# Designing a minibinder against CsoR

The target is the copper-sensing transcriptional repressor CsoR from Actinomycetes.

Target sequence: MTPEALESERAQAQKRALNRLKRARGQLDAVIRAVEEGRRCSDIVTQLAAVNSALQRAGFSVISSTMRDCASNKEQTPEDVEAQFKELEKLFLSLS

Starting binder sequence: GLSPEEEQELRRQFFLRVADLSKSFANNYLEEVAASPKPPDEEAVAQAYRFIELARRVEAAAGDPEAIRAEYDNLIEGHRRFQRLMYRAYSQ

In silico complex, binder last:
Amino acid sequence: MTPEALESERAQAQKRALNRLKRARGQLDAVIRAVEEGRRCSDIVTQLAAVNSALQRAGFSVISSTMRDCASNKEQTPEDVEAQFKELEKLFLSLS
Amino acid sequence: GLSPEEEQELRRQFFLRVADLSKSFANNYLEEVAASPKPPDEEAVAQAYRFIELARRVEAAAGDPEAIRAEYDNLIEGHRRFQRLMYRAYSQ
Repeated sequence: MTPEALESERAQAQKRALNRLKRARGQLDAVIRAVEEGRRCSDIVTQLAAVNSALQRAGFSVISSTMRDCASNKEQTPEDVEAQFKELEKLFLSLS
Repeated sequence: GLSPEEEQELRRQFFLRVADLSKSFANNYLEEVAASPKPPDEEAVAQAYRFIELARRVEAAAGDPEAIRAEYDNLIEGHRRFQRLMYRAYSQ
């Protein structure tokens, strides 16, 4: 794959992660407004659950984007890569 | 603190959340692959499906203290293999 194509994939992954974060932010803003308006607790909790799901998806995109960045760094040793896998595993489990 | 029954329920819920997280993570990768014009790394795709299967085993075993340890260990190893294959796919 050409260097230009690889850079485009990294840019697309970063954009996906950013867009998911923006979507989650918008959903959280809606929850804040619902609380300010005195909406029912059941409605607020339902909306908050959707925010949690959106943040989880954003987290997956950040992990994938980070992994793509690591995979593009030719200056890393195999030991550096293994350490990054351990940190990414911890990040993955932290989303649970 | 927590009673033994409350602790067991929190552990069960933890394993259910990890199973759900694992399925969602694998599906997120499969969605990215499907949207990409790049030919997929077939081993990474196969491992995504296997990771979902391992997650389903953890889900089924979440309330069984004897079975859950082995199933969780299998899931974590499946995640490690998945990471290596994703890394390979992304380095191409």

All structures and effects on binding here come from a prediction model, so they are plausible guesses rather than measurements.

## Where binder helices 1 and 3 meet the target

Binder Y72, in helix 3, only grazes target L93, so what does the swap Y72→T do? The variant is far less likely to bind, by the model, and has no reliable placement on the target. So faint a contact does not explain this, though the ring may support the binder's own fold. The starting design remains the baseline, the best design so far, on which each swap is made.

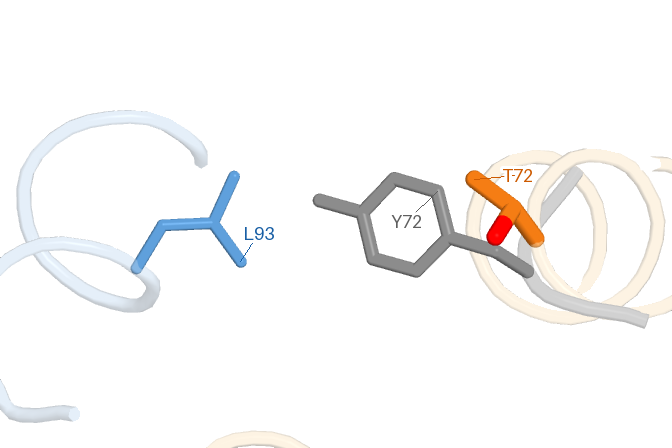
Y72→T is overlaid on the baseline pose near target L93, with the old side chain gray, the new one orange and target residues blue. Here and below, any dashes link polar atoms that lie close in one sampled model; the description keeps to bonds found in a majority of the models.

In helix 1, binder E32 forms salt bridges with target R16 and R68. How does E32→L fare? It is predicted to be strongly deleterious, and the complex becomes uncertain. Leucine cannot pair with arginine, so the swap probably leaves a positive patch of the target without its countercharge.

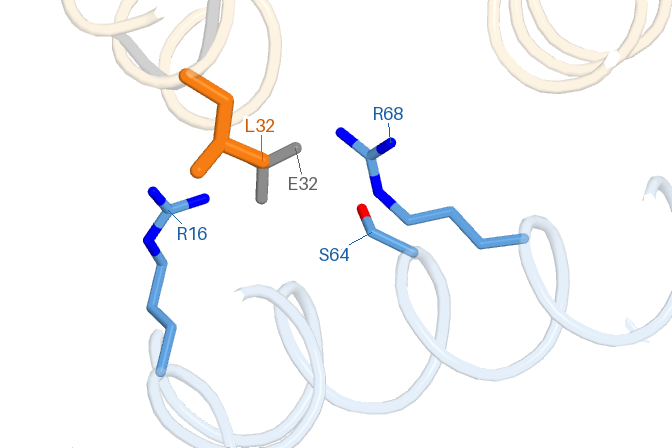
E32→L is laid onto the baseline pose beside target R16, S64 and R68.

What about F25→V, where the binder's helix 1 rests a ring against target F60, I63 and F92? By the model, binding becomes much less likely, and no trustworthy arrangement emerges. Valine is still hydrophobic, but presumably too short to fill the space among these side chains.

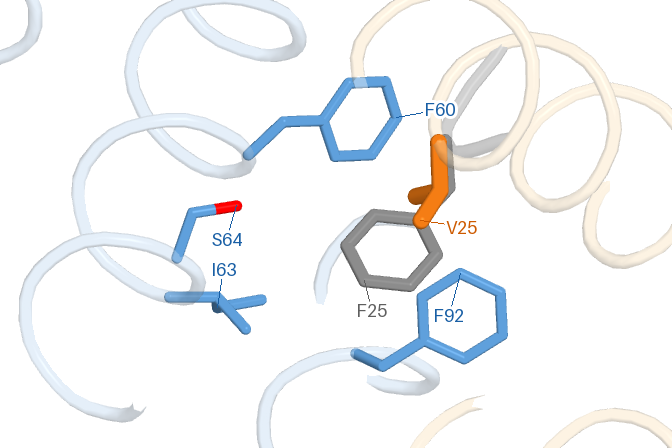
F25→V appears on the baseline pose with target F60, I63, S64 and F92.

Binder H79, in helix 3, lies against target E89 and F92. What follows from H79→R? The prediction is strongly deleterious, with no dependable docking. A nearby glutamate might seem to invite arginine, but a long, charged side chain may sit poorly against the phenylalanine.

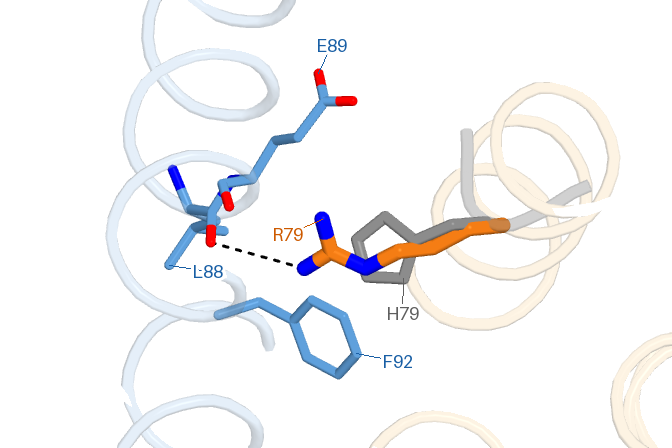
H79→R is shown with target L88, E89 and F92.

Near the end of helix 3, binder Y90 leans on target M67 and R68. Does Y90→D suit these neighbors? The model makes this variant far less likely to bind and cannot place it with confidence. Aspartate could in principle pair with arginine, but it likely gives up the broad surface that tyrosine offers both residues.

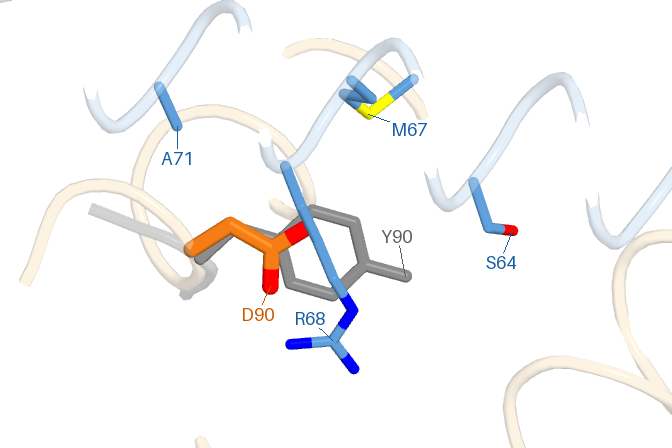
Y90→D is overlaid on the baseline pose near target S64, M67, R68 and A71.

One turn back, binder Y87 nestles among target C70, A71, V81 and F85. What does Y87→G bring? This swap is predicted to be highly deleterious, leaving the binding geometry unresolved. Removing the side chain probably empties a hydrophobic hollow, and glycine may also loosen the helix.

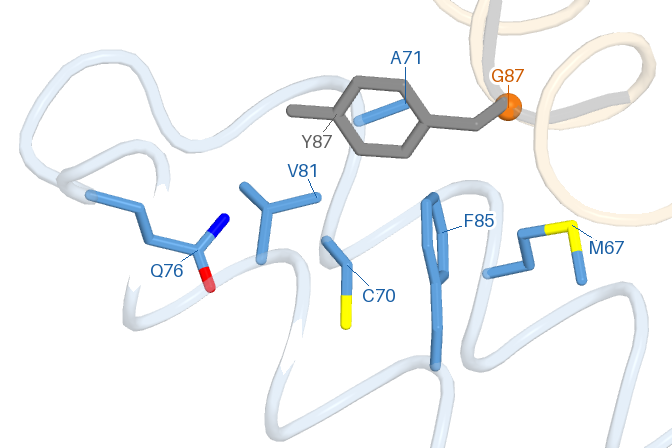
Y87→G is set on the baseline pose among target residues including C70, A71, V81 and F85.

## Around the target's C-terminal end

Binder R17, in helix 1, touches S96, the target's last residue. What happens with R17→S? Binding is much less likely, by the model, and no clear complex forms. Serine may lack the reach, or the positive charge near the chain's end, that arginine provides, although the modest original contact leaves the reason uncertain.

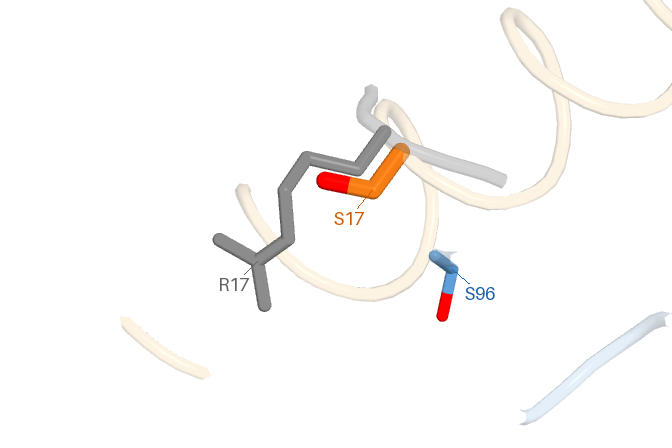
R17→S is laid onto the baseline pose next to target S96.

How does the interface take I76→Y, at a helix 3 position where the binder meets target L93? The swap is predicted to be severely deleterious, and the model settles on no convincing position for the binder. A plausible reading is that the longer, rigid tyrosine crowds a space that accommodates isoleucine.

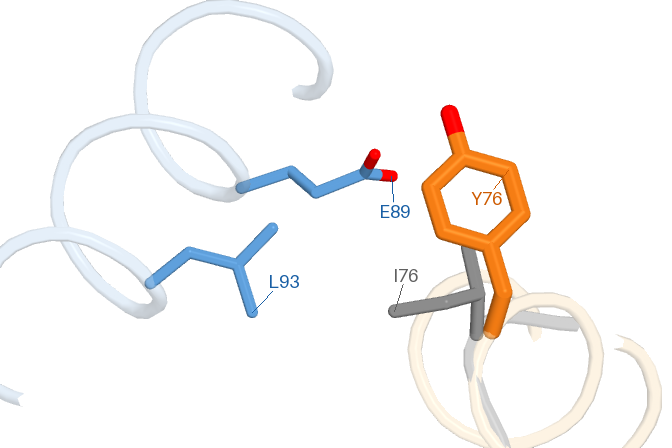
I76→Y appears on the baseline pose with target E89 and L93.

Binder L21, in helix 1, contacts target Q56, F60, F92, L95 and S96. Where does L21→V lead? The variant is less likely to bind, by the model, so it is set aside. Valine keeps the other neighbors but no longer reaches Q56. Elsewhere, binder E32 gains a hydrogen bond to target S64, while binder Q83 loses its packing against target F85. The shorter side chain may fill the site less well while offering nothing to its polar rim.

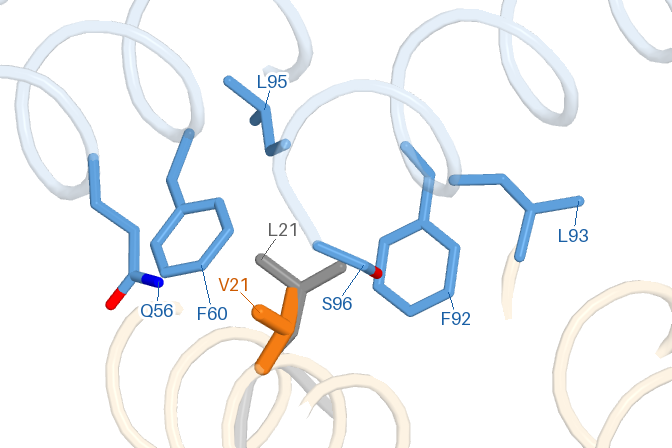
L21→V is shown among target Q56, F60, F92, L93, L95 and S96.

## The binder's tail

The binder's last residue, Q92, lies in a loop and just brushes target M1 and L6. Does Q92→I matter? It is predicted to be strongly deleterious, with no credible bound arrangement. The slight original contacts do not account for a change of this size.

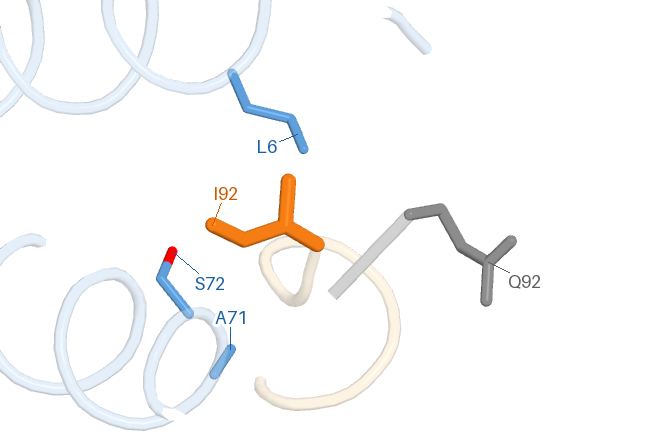
Q92→I is overlaid on the baseline pose near target L6, A71 and S72.

## The middle of binder helix 1

Binder S22 makes only glancing contact with target F92. What comes of S22→L? By the model, this variant is far less likely to bind, and its position on the target is uncertain. Leucine may need more room than the site allows, but the contacts give no firm explanation. The baseline is still the starting design.

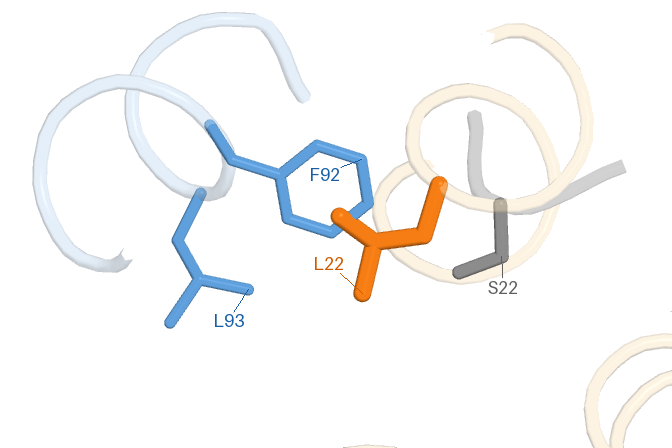
S22→L is set on the baseline pose beside target F92 and L93.

Binder L21, as we saw, touches the target's hydrophobic F60, F92 and L95 and its polar Q56 and S96. What does L21→T do there? The swap is predicted to be strongly beneficial, and this variant becomes the baseline. Threonine forms hydrogen bonds with Q56 and S96 and stays against F60, F92 and S96, though it lets go of L95. Farther away, binder Y90 gains a hydrogen bond to target S64, and binder E32 loses its salt bridge with target R16.

Valine and threonine have nearly the same shape, with a hydroxyl in one where the other has a methyl. Their opposite outcomes suggest that the gain comes from this hydroxyl engaging the polar rim, while the remaining methyl can still meet the aromatic rings.

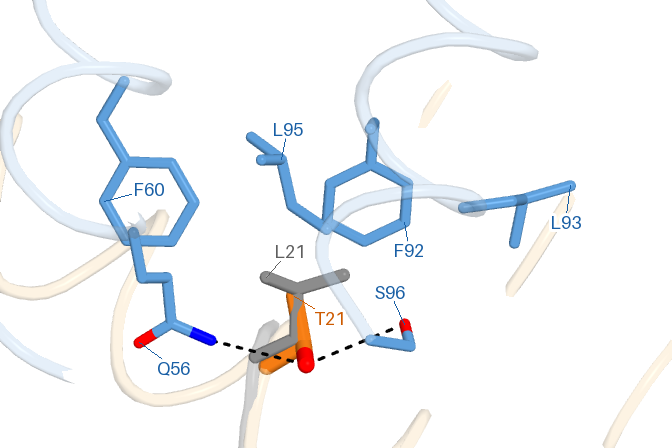
L21→T is shown among target Q56, F60, F92, L93, L95 and S96.

Binder N28 hydrogen-bonds to target R20 and touches target F60. With T21 now in place, how does N28→S compare? It is predicted to be about neutral and is not carried forward. Serine keeps the F60 contact but loses the hydrogen bond. Binder T21 and S24 slip off target F60, while binder S24 picks up target Q56 and binder V18 meets target F92 and S96. These shifts may offset one another, or the bond to R20 may contribute little.

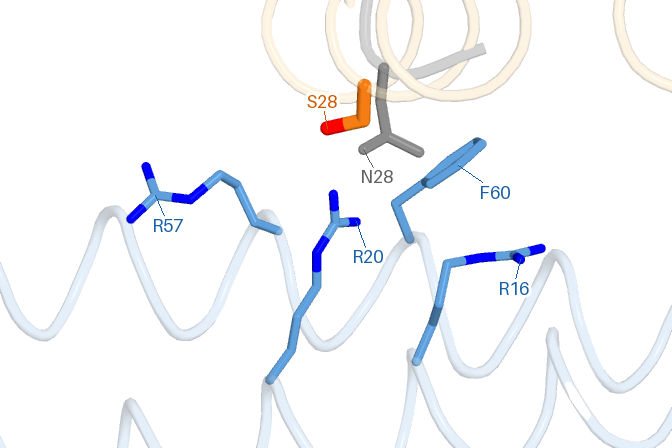
N28→S is shown with target R16, R20, R57 and F60.

## The middle of binder helix 3

What should we expect from Y72→R, where the binder's tyrosine skims target L93? Compared with the T21 baseline, the model finds binding far less likely and offers no reliable complex. Both a small polar residue and a long charged one have now fared poorly here. That fits a structural role for the ring, although the interface contacts cannot establish one.

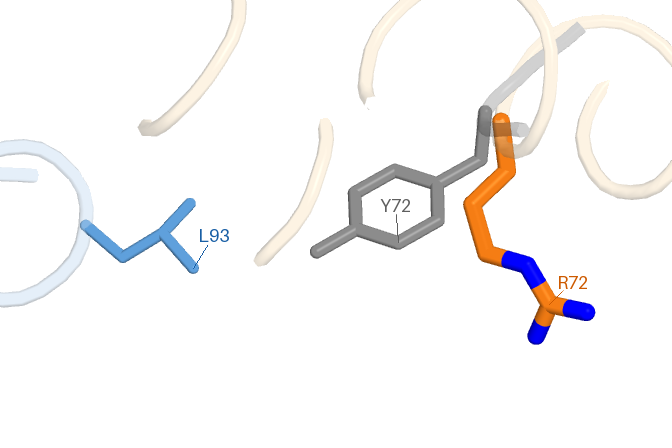
Y72→R is laid onto the baseline pose near target L93.

Binder H79 sits against target E89 and F92 in this baseline too. How does H79→I turn out? The prediction is strongly deleterious, and the binder cannot be placed securely. Isoleucine branches right next to the backbone, which may fit awkwardly at this point in the helix.

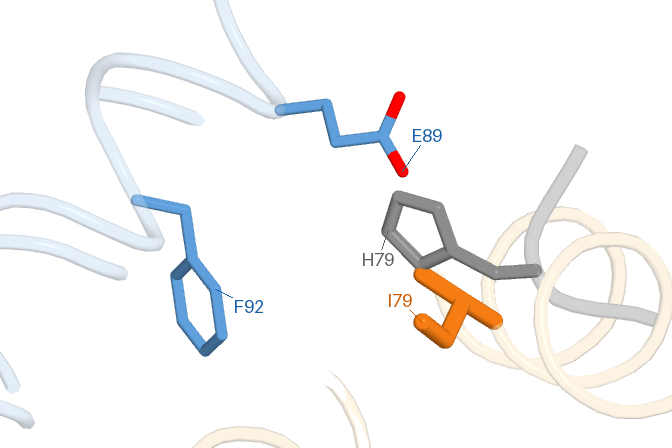
H79→I is shown beside target E89 and F92.

And H79→L, replacing the same binder histidine beside target E89 and F92? This variant is more likely to bind, by the model, and becomes the baseline. Leucine rests against F92 and no longer touches E89. The gain comes despite lost hydrogen bonds from binder Q83 to the backbone of target F85 and from binder Y90 to target S64.

Since isoleucine is also hydrophobic, shape probably matters as much as greasiness. Leucine branches farther from the backbone and suits helices well, so it may meet the ring comfortably, without the charge that arginine brought to the starting design.

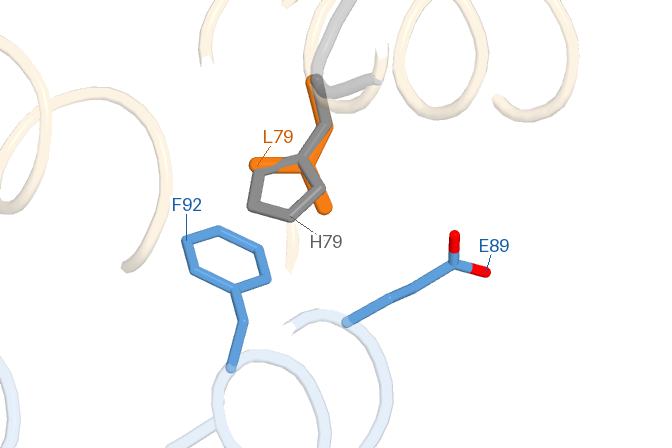
H79→L is shown beside target E89 and F92.

## The whole interface

The best design overall carries L21→T and H79→L. By the model, it is far more likely to bind than the starting design, and its interface is predicted with confidence.

Final binder sequence: GLSPEEEQELRRQFFLRVADTSKSFANNYLEEVAASPKPPDEEAVAQAYRFIELARRVEAAAGDPEAIRAEYDNLIEGLRRFQRLMYRAYSQ

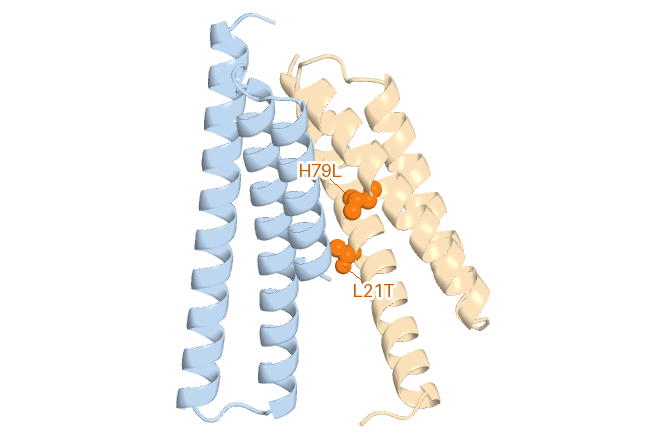
The final complex is shown with the target pale blue, the binder pale orange and the side chains from L21→T and H79→L as orange spheres.

What, then, does CsoR want from a binder? The predictions favor hydrophobic cover for target F60, I63 and F92, with a large ring at binder position 25 and leucine at 79. At binder position 21, where this patch meets target Q56 and S96, they favor threonine, which can both pack and form hydrogen bonds. They also favor keeping binder Y87 and Y90 against the target surface that includes M67, V81 and F85, along with acidic binder E32 opposite target R68 and long binder R17 beside target S96. Binder K38, R80 and R84 make modelled salt bridges with target E9, E89 and E82, respectively, but no swap tests them. Binder position 28 tolerates serine.

The predictions argue against shrinking the binder's interface aromatics, removing the charge at 32, or placing valine at 21, tyrosine at 76, or arginine or isoleucine at 79. They also favor leaving binder S22, Y72 and Q92 as they are, since light contact with the target does not make a position free to change.